Designing a minibinder against a Planctomycetota ferredoxin

The site on this ferredoxin from Planctomycetota posed a mixed chemical problem. An exposed strand edge offered backbone hydrogen bonds, while hydrophobic side chains lay close to asparagines and to charges of both signs. A binder had to cover the nonpolar surface without stranding the polar groups around it.

Target sequence: MGKKKRICDILEVSASMLDSKLEPTDETTYVIRVKNCSELFTANNVAATIGLVGGPLDGIKVTPDDRYFGTIEPGGCVRKEISILTERAPVGEHKLCYHLGFSASCARCEGEETEFLIERD

Starting binder, 90 residues: SPDPNGPSLTMTVAVDDITIVLVLEGDVMHVESVKSKVVKSVEVELTDKELIVRIDAEKTPAVEKVKEMMGKELEKLFKSDGIKVKVILQ

A model of the two together, with the target as the first chain:
């Protein structure tokens, strides 16, 4: 049972990996875009945290694991990139997710999961 | 005064020389500012069931437009929460 949050109602978020198949030692980029779809509302102090589903894992680094989007005016869109580095990472399926908002506020958006696969060639 | 840096939504309604700014932070809405010669006050009350905005103002075409714009956008924002919005010009 999720709590509805008003900031989630006006912000459209899309996230993706540039490459979703990685070697155990590799690098790619996770891109997150936040668009303010309202006509009159300005979204202030927008931020996100990004991480692996299940928590940190040796051999996979998410850098940075938080990004500040700041103020997003009506119709505005802000794009941020996160570096995903693997180094002798476990083979198999992994997932990234994001959470919008700050912990000091009750306005939060639970993020979509983005799958990626680590496999040897 | 507090120095809030948490997430919030700011609504600015501007018609002619009327500017009203509302801020929603969490489950609390407040009137940030009212700039007008015809609007005397704006009060807001947000509960689990409804949002009431009371505008004490002369009934001019500009004030009627403010009421309409504010109502339309607030209704969109609170639609998924099932909260009813009333903007009352008094």
């Amino acid at each position: 049972m999720g709590k509805k949050k008003r900031i989630c109602d006006i912000l459209e978020v899309s996230a993706s990996m540039l490459d979703s198949k990685l070697e155990p030692t590799d690098e790619t980029t996770y891109v997150i875009r936040v668009k303010n779809c309202s006509e009159l509302f300005t979204a202030n102090n927008v931020a996100a945290t990004i991480g692996l589903v299940g928590g940190p894992l040796d051999g996979i680094k998410v850098t940075p694991d938080d990004r500040y989007f700041g103020t997003i005016e009506p119709g505005g869109c802000v794009r941020k990139e996160i570096s995903i580095l693997t180094e002798r990472a476990p083979v198999g399926e992994h997932k990234l997710c994001y959470h919008l908002g700050f912990s000091a506020s009750c306005a939060r958006c639970e993020g979509e999961e983005t799958e990626f696969l680590i496999e040897r060639d | 005064s507090p120095d809030p840096n948490g997430p919030s939504l700011t609504m600015t309604v501007a018609v002619d020389d009327i500017t009203i700014v509302l801020v929603l932070e969490g489950d609390v809405m407040h009137v940030e500012s009212v700039k007008s010669k015809v609007v005397k006050s704006v009060e807001v009350e947000l509960t689990d069931k409804e949002l009431i905005v009371r505008i004490d103002a002369e009934k001019t075409p500009a004030v009627e437009k403010v009421k309409e714009m504010m109502g339309k956008e607030l209704e969109k924002l609170f639609k998924s929460d099932g909260i009813k919005v009333k903007v009352i010009l008094q």

All structures and effects on binding here were a prediction model's presumably reasonable guesses, not measurements. At the start, the binder's first strand paired with target Thr42 and Asn44, and its first helix lay over target Leu40, Phe41 and Arg6. All mutations were in the binder, and each variant was made from the running best and compared with it.

The first variant was S8L/L74F. Binder Ser8 had formed backbone and side-chain hydrogen bonds with target Asn44, and binder Leu74 had grazed target Phe41. The variant ranked worse and was dropped. It had no reliably predicted pose, so contacts could not explain the result, and neither mutation could be blamed alone.

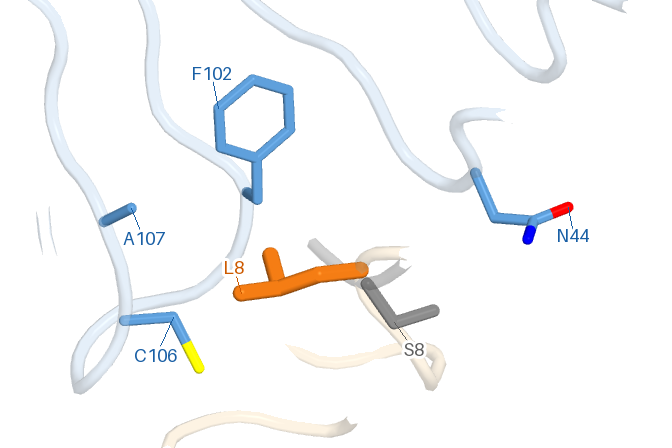
S8L near target Asn44, Phe102 and Cys106, with the old side chain gray, the new one orange and target residues blue. Dashes in these pictures mark polar contacts in a single prediction; the text follows the consensus of the predictions, so the two can differ.

P7M replaced a loop proline that had rested on target Gly101 and Phe102. Predicted affinity was higher, and this became the running best. The methionine reached target Ile7, Val46, Leu100 and Gly101, and binder Thr12 gained a backbone hydrogen bond with target Leu40. A flexible, nonpolar side chain probably filled a hydrophobic patch beyond the reach of the proline ring.

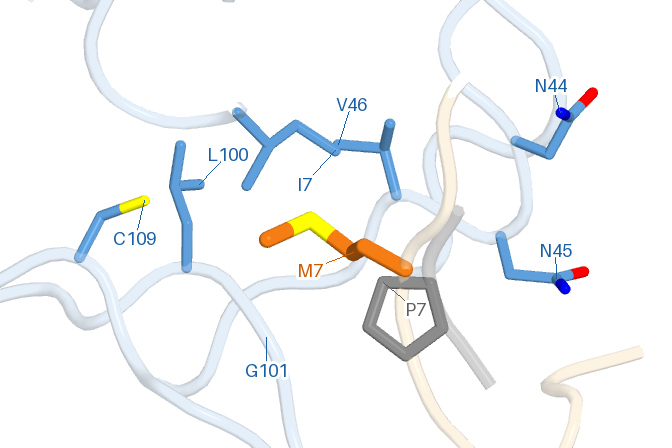
P7M among target Ile7, Val46, Leu100 and Gly101.

L9I altered a first-strand leucine nestled among target Ile7, Ile10, Phe41 and Ala43. It scored below the running best. The isoleucine traded target Ala43 for Arg6, while binder Glu73 picked up target Phe41. Branching next to the backbone may have fitted this hollow less well.

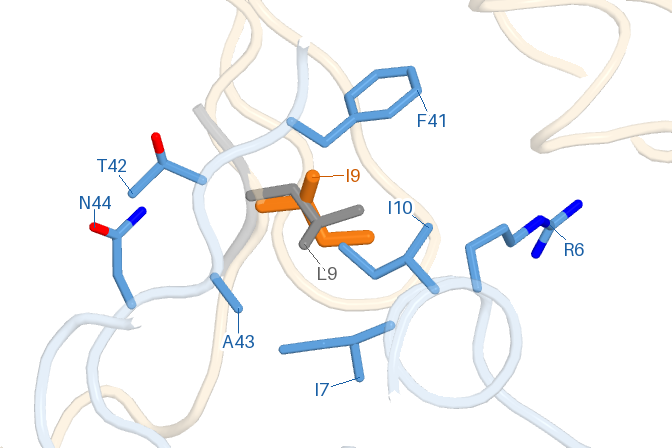
L9I beside target Arg6, Ile7, Ile10, Phe41 and Ala43.

L9M put an unbranched chain in place of the same leucine, within the same hydrophobic cluster. The predicted effect was negative. Methionine kept all the leucine's partners and added target Thr42, so lost contacts were no explanation. Together with L9I, this suggested that leucine's shape mattered beyond its hydrophobicity.

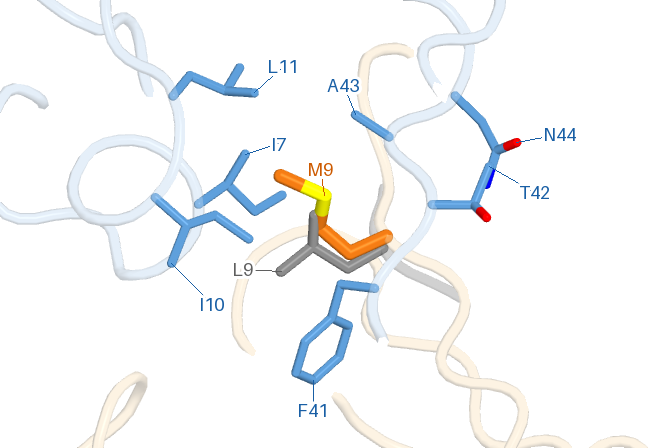
L9M with target Ile7, Ile10, Phe41, Thr42 and Ala43.

D27E lengthened a loop aspartate that had formed a salt bridge with target Arg6. The variant ranked about the same and was not kept. The glutamate lay against target Lys4 instead, and exchanging one basic neighbor for another may have evened out.

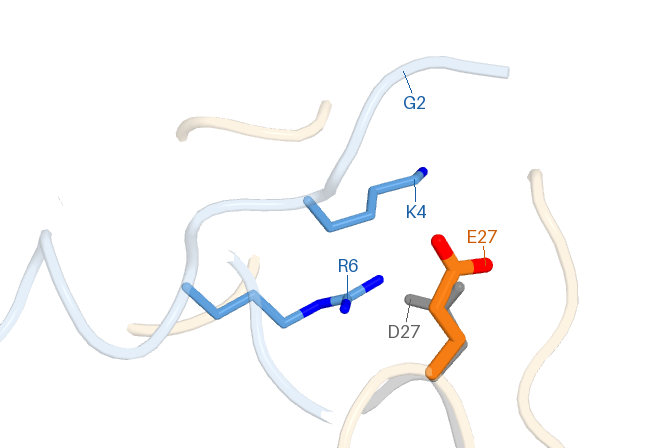
D27E near target Lys4 and Arg6.

M11V/E73F changed binder Met11, which had covered target Leu40 and Phe41, and binder Glu73, a helix residue touching target Leu40 near the like charge of target Glu39. It scored far below the running best. No dependable binding mode emerged. A shorter strand residue and a bulky helix residue could both have disturbed packing around target Leu40, but their effects were not separated.

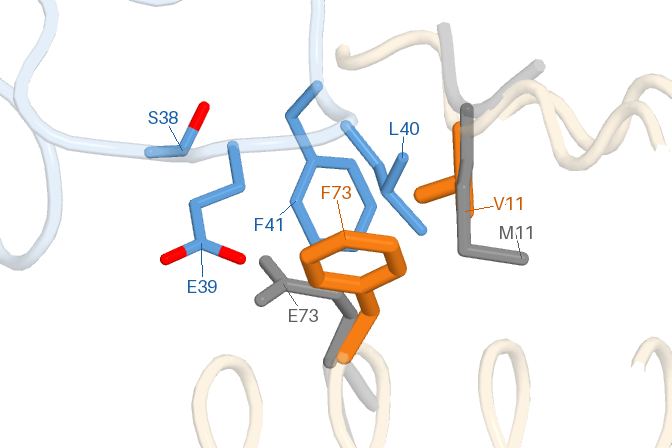
M11V/E73F laid onto the earlier design's pose, by target Glu39, Leu40 and Phe41.

M7H exchanged the methionine lying on target Ile7, Val46, Leu100 and Gly101. It was predicted to diminish binding. Histidine touched target Ile7, Gly101 and Phe102 and hydrogen-bonded to that glycine's backbone, while binder Glu73 bonded to target Ser38. These polar gains apparently did not repay the loss of target Val46 and Leu100.

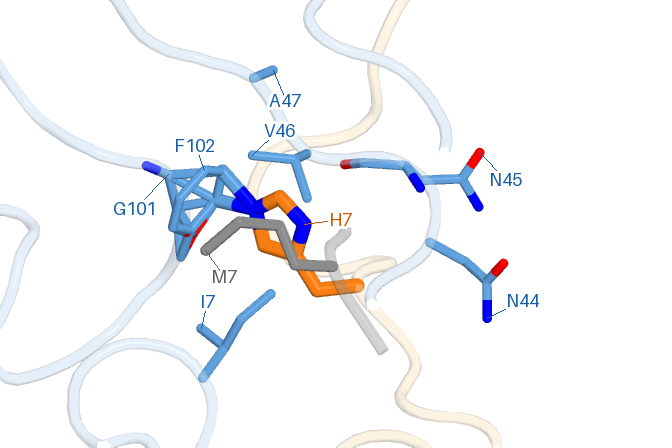
M7H among target Ile7, Val46, Gly101 and Phe102.

In T10V/E73Y, the threonine had paired with the backbone of target Thr42 and hydrogen-bonded to target Asn44, and the glutamate had sat by target Glu39 and Leu40. Predicted affinity was lower. The tyrosine spread over target Glu39, Leu40 and Phe41, but valine, lacking a hydroxyl, kept only the backbone pairing, and binder Thr12 lost its bond to target Leu40. The missing hydrogen bonds plausibly outweighed the added packing, though either mutation could have been responsible.

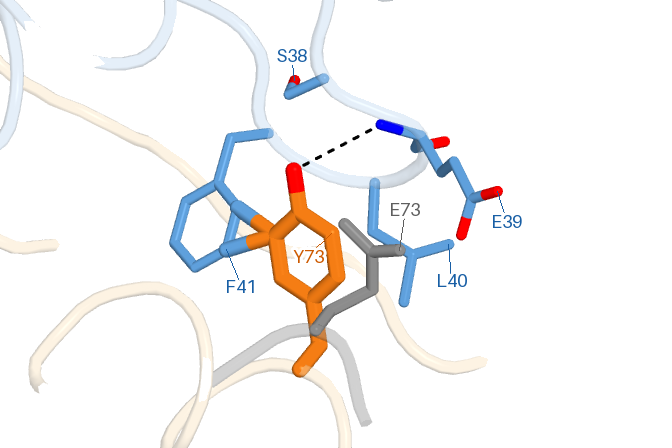
E73Y beside target Glu39, Leu40 and Phe41.

P2F/E73K replaced a proline with no lasting target contact and reversed the charge of the glutamate near target Glu39. The variant ranked far worse. It could not be placed on the target with confidence, leaving the cause unknown. An opposite charge facing target Glu39 looked attractive on paper, but did not carry this pair.

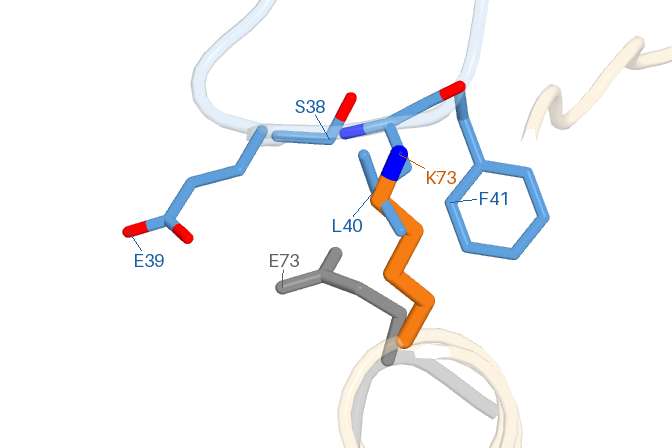
E73K laid onto the earlier design's pose, near target Glu39 and Leu40.

S1Y put an aromatic ring on the binder's first residue, which had no steady partner. Predicted affinity was essentially unchanged, and serine stayed. The tyrosine met target Tyr68, but contact from a presumably mobile chain end seemed to be worth little.

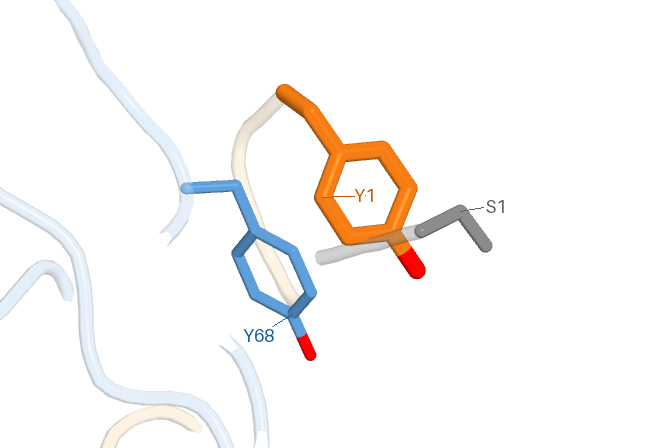
S1Y by target Tyr68, with the old binder laid onto the new pose.

S1F gave that same free serine a ring without the hydroxyl. It scored level with the running best and was set aside. Phenylalanine also found target Tyr68, and binder Asp27 gained a salt bridge with target Lys4, with no evident net benefit.

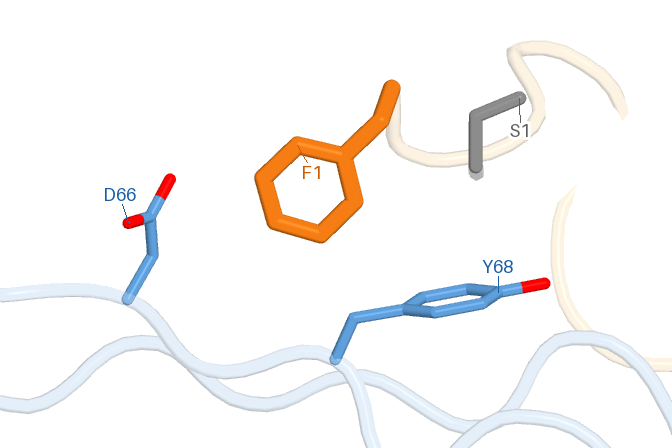
S1F near target Asp66 and Tyr68, with the old binder laid onto the new pose.

M7V shortened the methionine spanning target Ile7, Val46, Leu100 and Gly101. It ranked worse. Valine touched only target Ile7 and Phe102, although binder Ser80 and Asp81 gained hydrogen bonds with target Asp9 and Lys5, respectively. Nonpolar character without length was probably insufficient here.

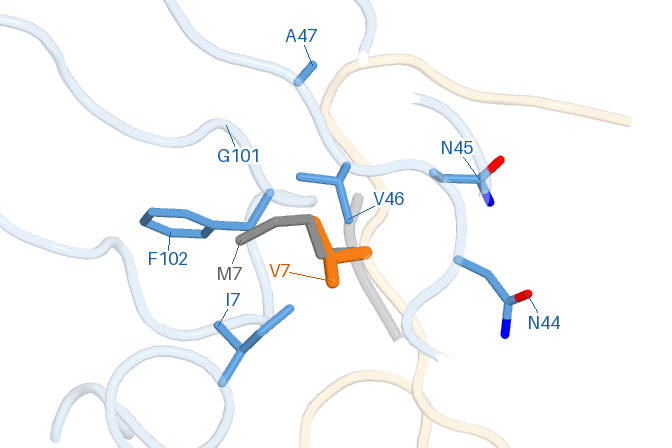
M7V with target Ile7, Val46 and Phe102.

M7R swapped that methionine, on the same nonpolar patch, for a long, charged residue. The predicted effect was negative. Arginine made only a backbone hydrogen bond to target Asn45. Binder Leu9 lost target Ile7, while binder Glu73 gained a bond to target Ser38. The patch likely offered nothing to compensate for burying a charge.

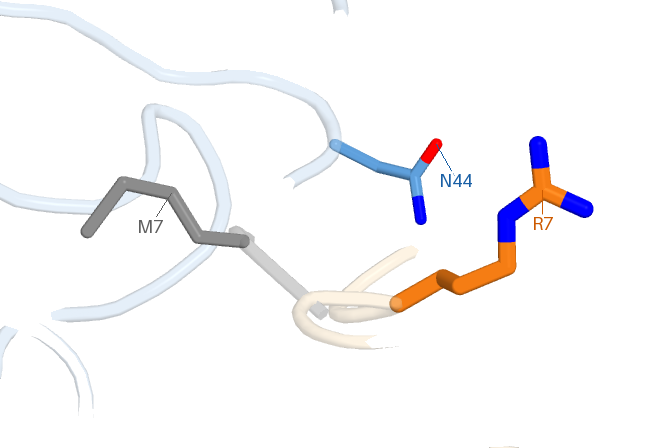
M7R near target Asn44, with the old binder laid onto the new pose.

K76N removed a helix lysine that only brushed target Glu39 in the running best. The predicted effect was neutral, and lysine was retained. Asparagine made no consistent contact, suggesting that this marginal charge pair had contributed little.

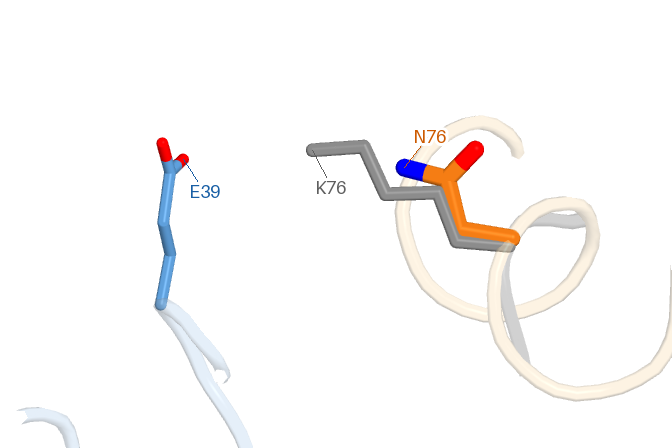
K76N near target Glu39.

E73M/I83V changed the glutamate beside target Glu39 and Leu40 and a loop isoleucine at the fringe of target Arg6. It ranked about the same and was not carried forward. Methionine rested on target Leu40, and valine still skimmed target Arg6. However, binder Met11 and Thr12 lost their contacts with target Leu40, and binder Ser80 lost its hydrogen bond to target Asp9. These losses may have canceled any relief from charge repulsion.

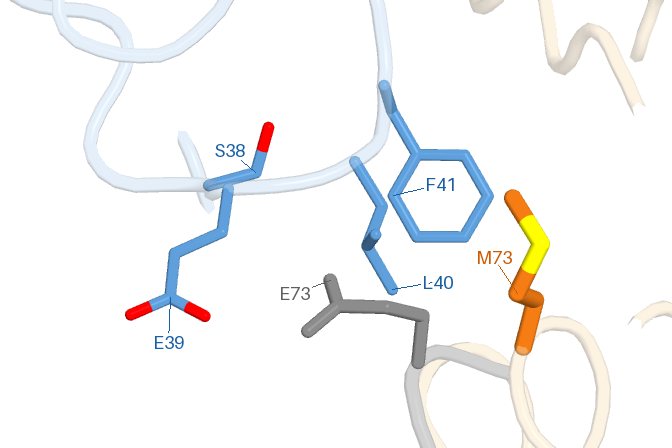
E73M beside target Glu39, Leu40 and Phe41.

G6D/E73Q replaced a loop glycine in light contact with target Asn44, Asn45, Phe102 and Cys106, along with the glutamate near target Glu39. It scored above the running best and took its place. The aspartate lay against target Cys106, and binder Met7 added target Asn45. The glutamine hydrogen-bonded to target Glu39 and covered target Leu40 and Phe41. An amide of similar size plausibly turned repulsion into attraction, but neither mutation was tested alone.

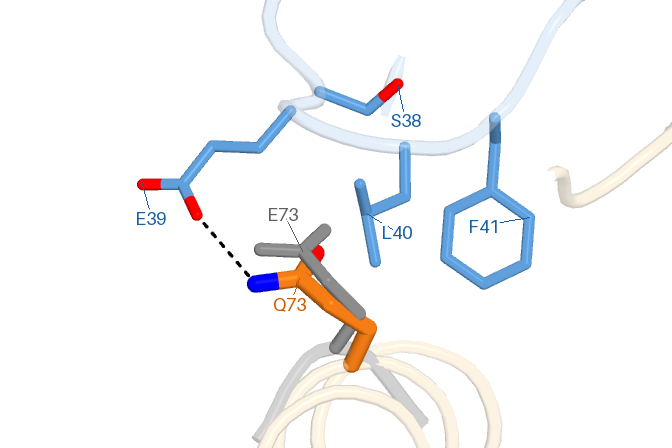
E73Q with target Ser38, Glu39, Leu40 and Phe41.

F78A removed a helix ring that had leaned on target Arg6. Predicted affinity was lower. Alanine made no lasting contact, and binder Asp27 lost its salt bridge with that arginine, although binder Gln73 gained a bond to the backbone of target Glu39. The ring probably both packed against the arginine and held it in position.

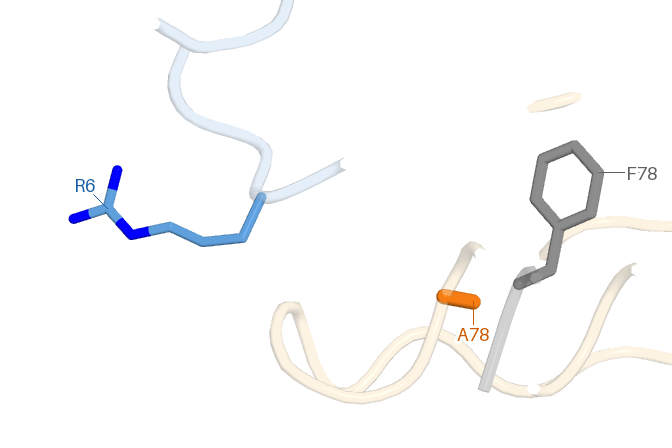
F78A beside target Arg6.

S8Y enlarged the strand serine that hydrogen-bonded with target Asn44. It was predicted to boost binding greatly and became the running best. Tyrosine preserved the backbone pairing and lay across target Asn44 and Asn45, while binder Asp6 gained a hydrogen bond to target Ser105. A flat ring likely suited the flat amide groups. Leucine had been tried here only alongside L74F and in the starting design, so that result had not ruled out larger residues.

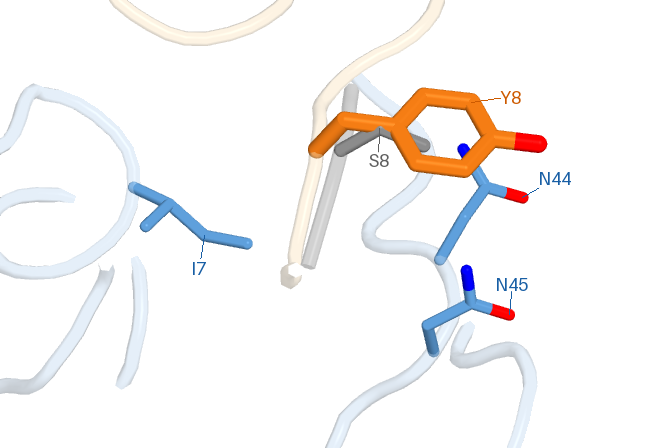
S8Y near target Ile7, Asn44 and Asn45.

D81E extended the helix aspartate that formed a salt bridge with target Arg6. It ranked worse and was discarded. Glutamate kept the bridge and added packing against the arginine, so the contacts did not explain the decline. Ordering a longer side chain may have carried a cost.

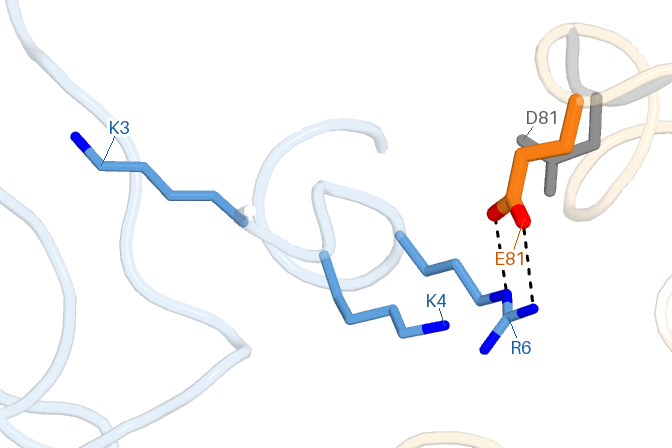
D81E with target Lys3, Lys4 and Arg6.

The best design overall carried G6D/P7M/S8Y/E73Q. It ranked far better than the start, and its interface was predicted with confidence.

Final binder sequence: SPDPNDMYLTMTVAVDDITIVLVLEGDVMHVESVKSKVVKSVEVELTDKELIVRIDAEKTPAVEKVKEMMGKQLEKLFKSDGIKVKVILQ

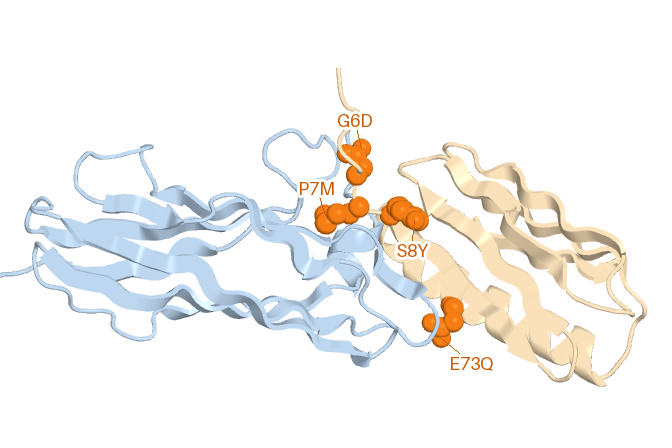
The whole final complex, with the target pale blue, the binder pale orange and side chains that differ from the start as orange spheres.

The predictions favored a binder strand paired through positions 8, 10 and 12 with the backbone of target Asn44, Thr42 and Leu40. The clearest gains came from binder Met7, long and nonpolar enough to reach target Val46 and Leu100, and binder Tyr8, lying over target Asn44 and Asn45. Leucine was preferred at binder position 9, among target Ile7, Ile10, Phe41 and Ala43. Support for the binder's Asp6, its hydroxyl at Thr10, its long hydrophobic Met11 and its neutral Gln73 facing target Glu39 came only from paired mutations. Around target Arg6, the favored binder residues were an aromatic Phe78 and a short, acidic Asp81.

The predictions disfavored short, polar or charged residues at binder position 7, isoleucine or methionine at 9, loss of the ring at 78 and a longer acid at 81. Aromatics or lysine at 73 appeared only in pairs that ranked worse, which warranted caution. Rings at position 1, glutamate at 27 and asparagine at 76 made little predicted difference.